The target was a Roadblock/LAMTOR2 domain-containing protein.

Target sequence: MFKETLQAILERTDGSTGAMIMGTDGIAVEKLFTPEANDANLDVAAAEFTSLLRSARRTGEDIGLGGLKEMVVSTEGATVIMRLLSHEYFMVLAMRPEGNYGRGRFELRKAELQLSKEFVL

Starting nanobody (VHH), numbered sequentially rather than by an antibody scheme: EVQLVESGGGLVQAGGSLRLFCAASGFTVSDFVMAWLRQAPGKRREWVALIFHSGHTRYAKSVKDRFTISRDNAKNTVSLQMNSLKPEDTAIYFCAKLNPVDYSQPDSWGQGTQVTVSS

This is the structural model for those sequences.
């Protein structure tokens, strides 16, 4: 289910610290962290990034780029990949800055495709 | 009753090797994410290595390429092969069963086994 999907993402993505399924309203549906997780409280960071994701989605629509699919925030302390599942839900994958970003993107896309086959989102 | 019993610790010279063992009872090790933690004097307990349900492994940066976690499902044990040991590896090592809803939190751990690396 959702937990098994998050388990697979974390297991297969070196450097990952946490993964979540979020509503675009900022409410977590499911979450899972590794021992590598930062004490900085990923829940708070994810809520802030939900706001940023909504802003990015609005901007893309306003300037004619279409619907948002994915955004990435890379900082000195972390890389965060966010991928929309639907208009109402998105996935978050956090990792160390040296984490395997390419694998992370691949695993999120794979999870999106799997979830869309099994569930109406 | 869940129990974890660590063994194999001891005194070893820098550059040497040691293998730790963890015997588990009351649960099946392959049903959980299992980990080795360590605590050096005056320091917080830190994670060292973990092994997922599938057998995929992860290592702390300080021990990567020197330590290997493995699991023997038939014996219901987890082990840690430690190579190229350094004085900073000196610690009490704990075998832990991680929380299935939060891998950053151990559910259970043993009394630990002391590893001392002399220069």
């Amino acid at each position: 289910m959702f937990k098994e999907t998050l388990q697979a993402i974390l297991e297969r993505t070196d450097g990952s610290t946490g993964a979540m399924i979020m509503g675009t309203d900022g409410i977590a549906v499911e979450k899972l962290f590794t021992p590598e997780a930062n004490d900085a409280n990923l829940d708070v960071a994810a809520a802030e990034f939900t706001s940023l994701l909504r802003s990015a989605r609005r901007t893309g629509e306003d300037i004619g780029l279409g619907g948002l699919k994915e955004m990435v925030v890379s900082t000195e302390g972390a890389t965060v990949i966010m991928r929309l599942l639907s208009h109402e839900y998105f996935m978050v994958l956090a990792m160390r800055p040296e984490g395997n970003y390419g694998r992370g993107r691949f695993e999120l896309r794979k999870a999106e495709l799997q979830l869309s086959k099994e569930f109406v989102l | 009753e869940v129990q974890l019993v660590e063994s194999g610790g001891g005194l070893v010279q820098a550059g040497g090797s040691l293998r730790l063992f963890c015997a588990a009872s009351g649960f099946t090790v392959s049903d959980f994410v299992m980990a080795w933690l360590r605590q050096a004097p005056g320091k917080r307990r830190e994670w060292v290595a973990l092994i997922f349900h599938s057998g995929h492994t992860r290592y702390a940066k300080s021990v990567k390429d020197r330590f290997t976690i493995s699991r023997d499902n038939a014996k219901n044990t987890v082990s840690l092969q430690m190579n190229s040991l350094k004085p900073e590896d000196t610690a009490i090592y704990f075998c832990a069963k991680l929380n299935p809803v939060d891998y950053s939190q151990p559910d259970s751990w043993g009394q630990g086994t002391q590893v001392t690396v002399s220069s």

All structures and binding effects described here were computed, not measured.

## Design 1: Leu50→Val

Leu50, in the binder's CDR2 loop, rested against the target's Pro35. Under Leu50→Val, the predicted affinity moved downward. The variant could not be placed on the target with confidence, so its contacts were unknown. Valine is also hydrophobic but is shorter, and it may have failed to reach the proline ring. The starting design remained the current lead.

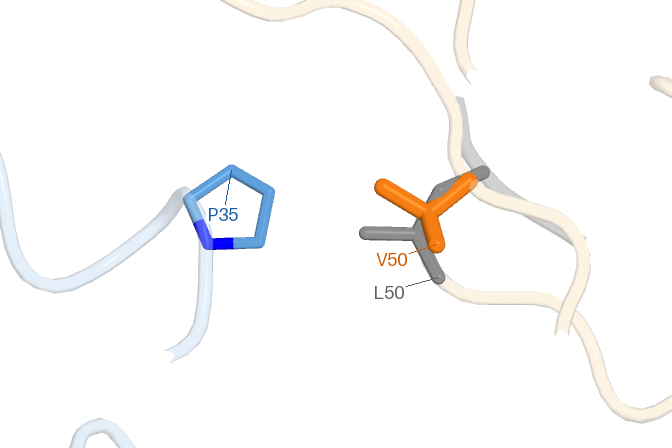
Leu50→Val is shown with the old side chain in gray, the new one in orange and the target's Pro35 in blue. Only one of the repeated predictions is pictured each time, with dashes for its possible hydrogen bonds; only those that persist from model to model count as bonds in the text.

## Design 2: Tyr103→Asn

Tyr103, in CDR3, hydrogen-bonded to the target's Gln7, lay against its Leu32 and paired backbone to backbone with its Phe33. Binding-wise, the Tyr103→Asn variant was predicted to be impaired. No reliable model of the complex emerged. Asparagine can make the same backbone bond in principle, so the likelier loss was the reach and packing surface of the aromatic ring.

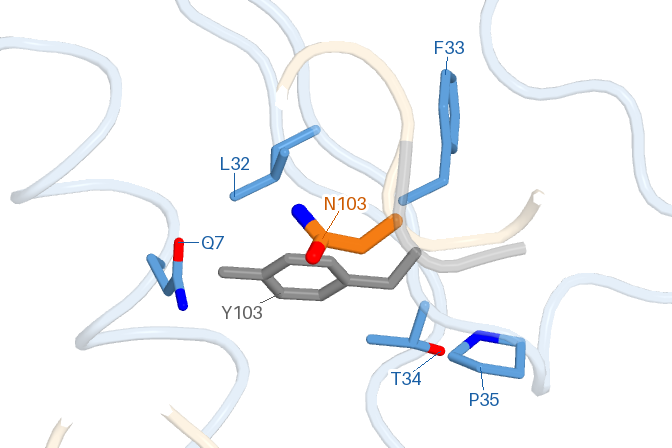
Tyr103→Asn is shown with target residues Gln7 and Leu32 through Pro35.

## Design 3: Phe52→Thr

The ring of Phe52, in CDR2, leaned on Glu11 in a target helix. The Phe52→Thr variant's computed affinity for the target decreased. Its binding geometry was uncertain. Even a charged residue like glutamate has a nonpolar stem that a ring can cover, and threonine was probably too small to do so.

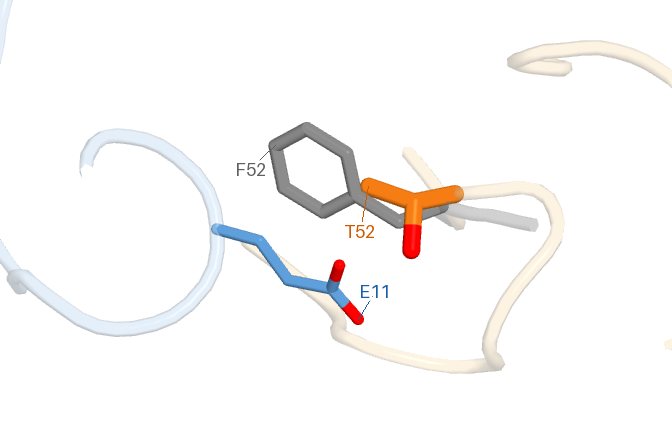
Phe52→Thr is laid onto the earlier design's pose, beside the target's Glu11.

## Design 4: Arg58→Lys

Arg58, in CDR2, hydrogen-bonded to the target backbone at Leu10, Thr13 and Ser16. It also bonded to the side chain of that serine and formed a salt bridge with the target's Glu36. Once Arg58→Lys was made, the binder was expected to grip the target more loosely than the current lead did.

The modelling left the new contacts unresolved. Lysine keeps the positive charge, which suggested that charge alone was not enough. Arginine's broad, flat guanidinium group can donate hydrogen bonds across a span that lysine's compact amine cannot cover.

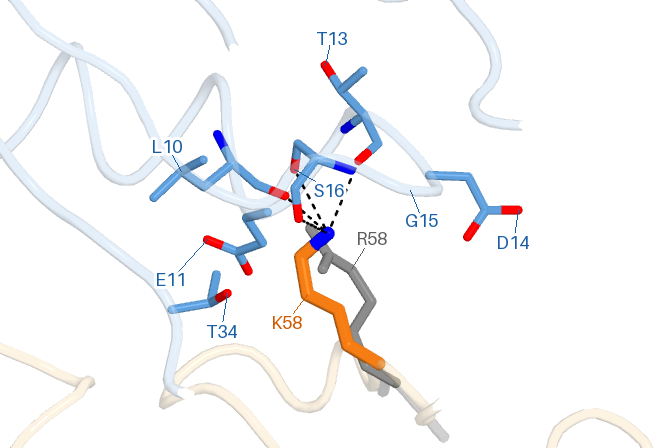
Arg58→Lys is shown among target residues including Leu10, Thr13, Asp14 and Ser16.

## Design 5: Val101→Glu

Val101, in CDR3, only grazed the target's Lys3, Lys31 and Leu32. The Val101→Glu variant was predicted to show stronger binding than the current lead, and it took over that role. Glu101 formed a salt bridge with the target's Lys3, although it also came near the like charge of the target's Glu30. The attraction apparently outweighed the repulsion, at a position where valine had offered little.

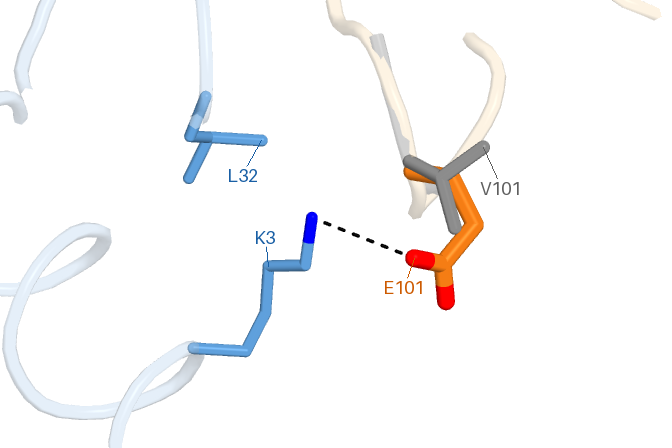
Val101→Glu is shown with the target's Lys3 and Leu32.

## Design 6: His53→Asn + Asp102→Arg

His53, in CDR2, had no steady contact with the target, while Asp102, in CDR3, brushed the target's Leu32 and Phe33. With His53→Asn + Asp102→Arg introduced, the modelled affinity fell sharply. There was no trustworthy structure to inspect. Replacing a short acid with a long base could have disturbed CDR3, but this pairing could not show which change was responsible.

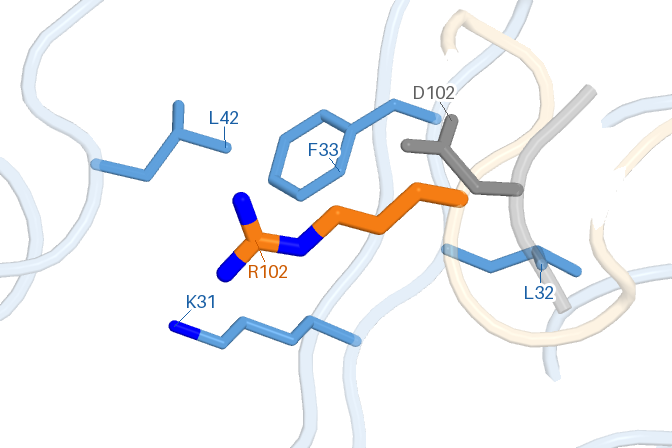
Asp102→Arg is shown with the target's Lys31, Leu32, Phe33 and Leu42.

## Design 7: Leu98→Tyr

Leu98, in CDR3, made only glancing contact with the target's Pro35. Under Leu98→Tyr, the predicted affinity moved steeply downward. The variant found no convincing position on the target, and the loss of so light a contact did not explain the result. Perhaps the larger, stiffer tyrosine crowded the interface or its own loop.

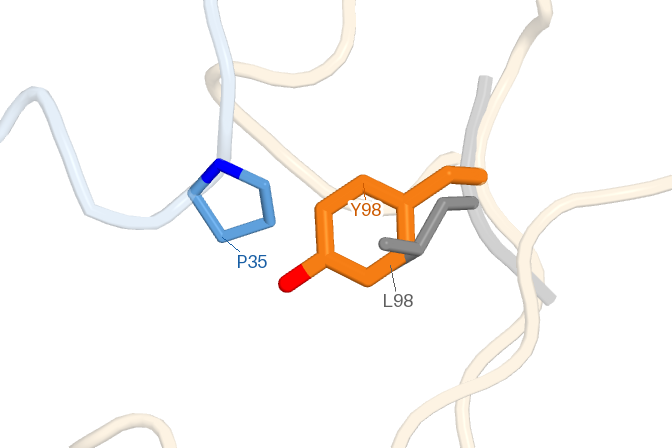
Leu98→Tyr is shown next to the target's Pro35.

## Design 8: His56→Asn

In the current lead, His56 of CDR2 sat against the target's Glu11. In computed binding, the His56→Asn variant was essentially unchanged. Asn56 lay against the same glutamate, suggesting that a smaller polar side chain could do the ring's job here. The change was not carried forward.

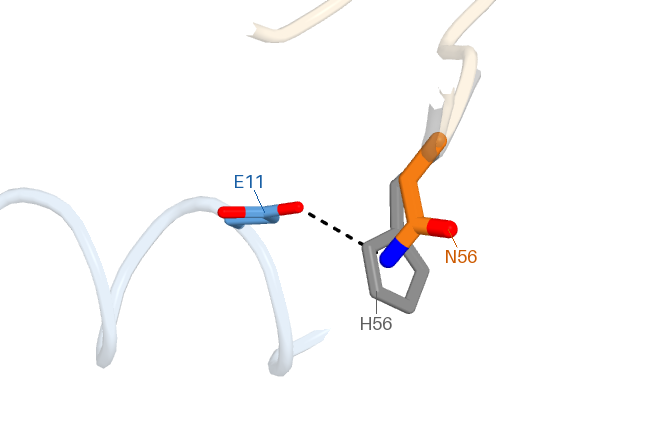
His56→Asn is shown beside the target's Glu11.

## Design 9: Phe52→Ser

This change returned to the CDR2 ring that covered the target's Glu11. The Phe52→Ser variant's predicted affinity decreased greatly. Its placement was too uncertain to assign contacts. Serine offers even less nonpolar surface than threonine, so both replacements were consistent with a need for bulk at position 52.

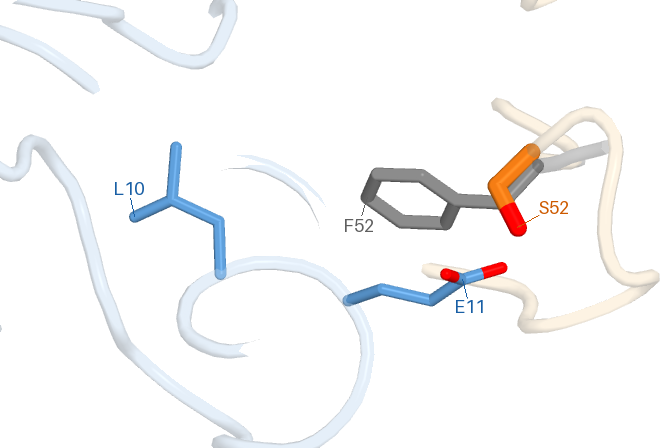
Phe52→Ser is laid onto the earlier design's pose, with the target's Leu10 and Glu11.

## Design 10: Asp102→Tyr

Asp102 of CDR3, in light contact with the target's Leu32 and Phe33, was now changed alone. Once Asp102→Tyr was made, the binder was expected to hold the target far more loosely than the current lead did. No dependable complex was obtained, and the old contacts gave little explanation. Aspartate often helps to shape turns, so its role may have been to support the loop that presented the neighboring Tyr103.

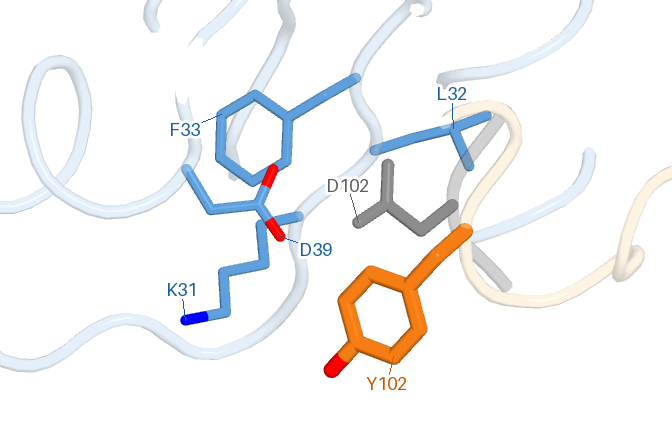
Asp102→Tyr is shown with the target's Lys31, Leu32, Phe33 and Asp39.

## Design 11: Ser54→Thr

Ser54, in CDR2, hydrogen-bonded to the target's Glu11. The Ser54→Thr variant was predicted to bind about on par with the current lead. Threonine, which also carries a hydroxyl, kept the bond and added some packing against that glutamate. The extra contact seemed to be worth little, and serine stayed.

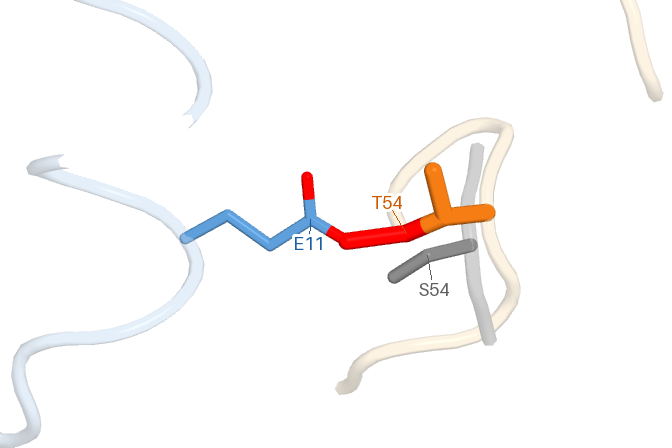
Ser54→Thr is shown with the target's Glu11.

## Design 12: Tyr103→Arg

Tyr103 still linked CDR3 to the target's Gln7, Leu32 and Phe33 backbone. With Tyr103→Arg introduced, the computed affinity fell a long way. The bound arrangement could not be established. Arginine has the length that asparagine lacked, but a flexible, charged side chain was probably a poor substitute for an aromatic ring beside the target's nonpolar Leu32.

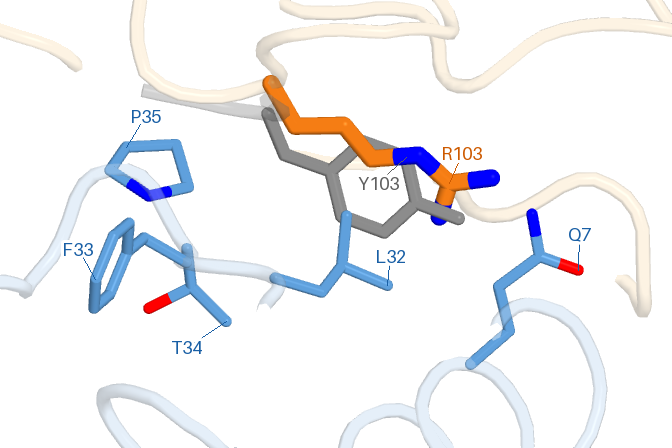
Tyr103→Arg is laid onto the earlier design's pose, with target residues Gln7 and Leu32 through Pro35.

## Design 13: Ser54→Gly

This change removed the CDR2 hydroxyl that bonded to the target's Glu11. Under Ser54→Gly, the predicted affinity moved upward, and the variant, which also carried Glu101, became the current lead.

The binder's backbone now hydrogen-bonded to that glutamate at Gly54, Gly55 and His56, and its Phe52 gained contact with the target's Leu10. Glycine allows backbone angles that are unfavorable for serine and threonine. It plausibly let the loop curl around the carboxylate, so that backbone amides more than replaced the lost hydroxyl.

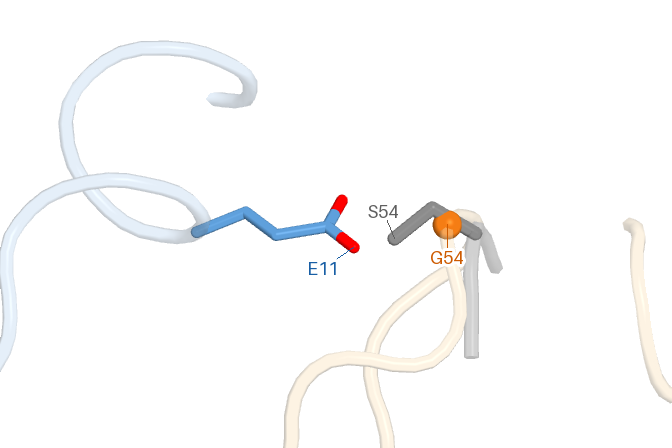
Ser54→Gly is shown next to the target's Glu11.

## Design 14: Leu98→Tyr + Ser104→Pro

Both CDR3 residues lay at the fringe of the interface, Leu98 skimming the target's Pro35 and Ser104 its Phe33, Thr34 and Pro35. Binding-wise, the Leu98→Tyr + Ser104→Pro variant was modelled as severely impaired. Its contacts could not be read reliably. Leu98→Tyr had been very costly alone and may have accounted for the whole loss, leaving the effect of the proline unknown.

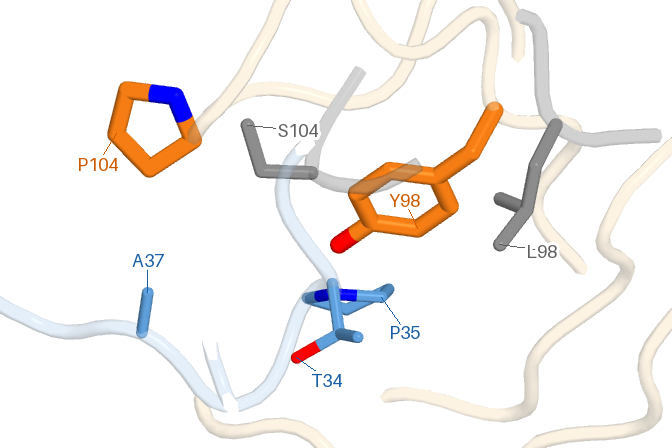
Leu98→Tyr + Ser104→Pro is shown with the target's Thr34, Pro35 and Ala37.

## Design 15: Tyr103→Pro

In the current lead, Tyr103 of CDR3 rested on the target's Leu32 and shared a backbone hydrogen bond with its Phe33. The Tyr103→Pro variant's predicted affinity decreased.

Pro103 lay against the target's Phe33, Thr34 and Pro35, but the backbone bond at this position was gone, as might be expected of a residue with no amide hydrogen. The binder's Pro100 bonded to the Phe33 backbone instead. Elsewhere, Phe52 gained contact with the target's Gln7, and Arg58 lost a salt bridge that it made to the target's Asp14 in the current lead. The rearrangement apparently did not make up for the missing tyrosine.

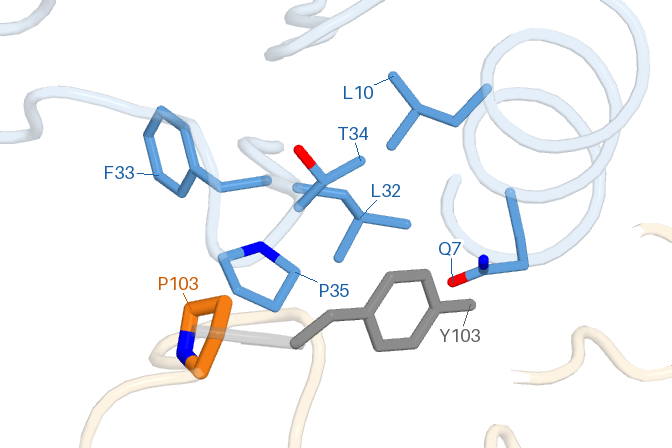
Tyr103→Pro is shown with target residues Gln7, Leu10 and Leu32 through Pro35.

## Design 16: Arg58→Ser + Glu101→Trp

Arg58 of CDR2 hydrogen-bonded to the target's Leu10, Thr13 and Ser16 and formed salt bridges with its Asp14 and Glu36. Glu101 of CDR3 paired with the target's Lys3. Once Arg58→Ser + Glu101→Trp was made, the binder was expected to grip far more loosely than the current lead did.

Ser58 kept none of arginine's partners and bonded instead to the target's Arg96. Trp101 touched the target's Lys3 and bonded to it through the backbone, without a salt bridge. Gly55 and His56 lost hydrogen bonds to the target's Glu11, although His56 gained one to that residue's backbone. New packing, of His56 on the target's Asp14 and Tyr103 on its Leu10, seemed a poor exchange for the lost polar network. Neither change could be blamed alone.

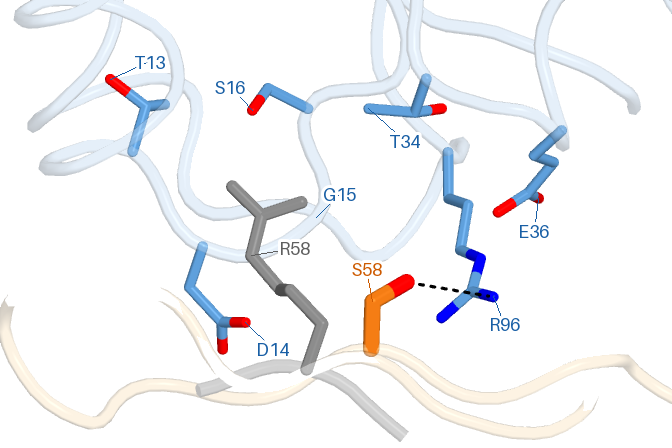
Arg58→Ser is shown with target residues including Thr13, Asp14, Ser16, Glu36 and Arg96.

## Design 17: His53→Pro + Ser104→Arg

In the current lead, His53 of CDR2 just reached the target's Gln7 and Glu11, and Ser104 of CDR3 lightly touched its Phe33, Thr34 and Pro35. The His53→Pro + Ser104→Arg variant was predicted to bind more strongly than the current lead, and both changes were kept.

Pro53 settled against the target's Gln7, while Arg104 and Tyr103 both pressed on its Phe33. Arg58 gave up the salt bridge to the target's Asp14. Proline may have steadied the CDR2 turn, and arginine's long side chain may have supplied surface that serine lacked, but their contributions could not be separated.

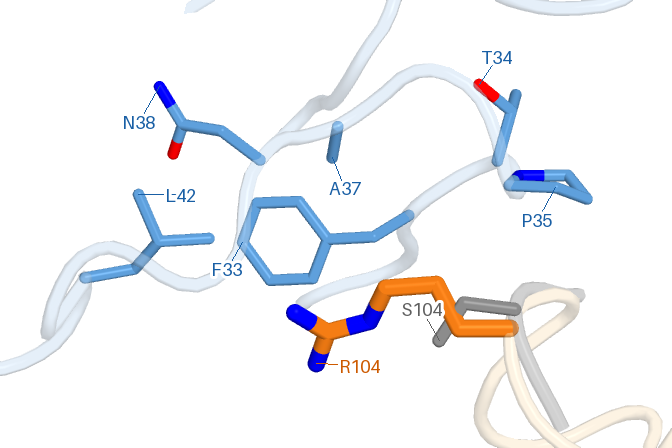
Ser104→Arg is shown with target residues including Phe33, Thr34, Pro35 and Leu42.

## The best design and what the predictions favored

Design 17 was the best overall. It carried His53→Pro + Ser54→Gly + Val101→Glu + Ser104→Arg, and its predicted binding was far better than that of the starting design, with a confidently modelled interface.

Final sequence: EVQLVESGGGLVQAGGSLRLFCAASGFTVSDFVMAWLRQAPGKRREWVALIFPGGHTRYAKSVKDRFTISRDNAKNTVSLQMNSLKPEDTAIYFCAKLNPEDYRQPDSWGQGTQVTVSS

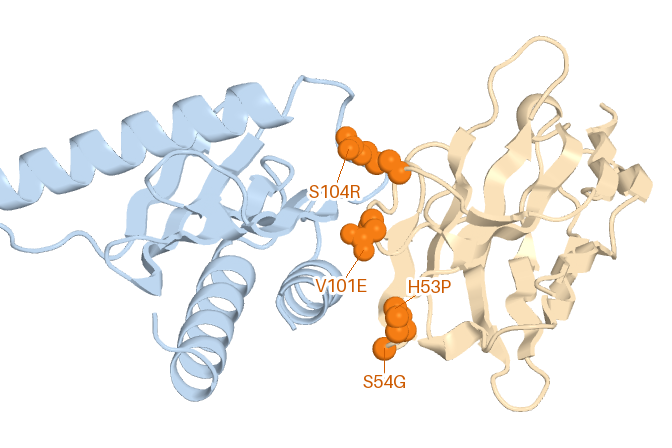
The final complex is shown with the target in pale blue, the binder in pale orange and the side chains that differ from the start as orange spheres.

In CDR2, the predictions favored arginine at 58, bonded to the target's backbone at Leu10, Thr13 and Ser16 and paired with its Glu36. Around the target's Glu11, they favored a large ring at 52 and glycine at 54, with the loop's backbone supplying hydrogen bonds. Position 56 accepted histidine or asparagine when tested. The target's Pro35 was covered by Leu50, which was preferred to valine, and by the framework residue Trp47, which was never varied.

In CDR3, the predictions favored an acid at 101 facing the target's Lys3, and tyrosine at 103, with its ring on the target's Leu32 and its backbone paired with the target's Phe33. Arg104 and CDR2's Pro53 were supported only as a pair.

The predictions argued against shrinking Leu50 or Phe52, replacing Tyr103, or exchanging Arg58 even for lysine. They also disfavored a bulky ring at 98 or 102, where light contact with the target did not mean that the residue was free to change.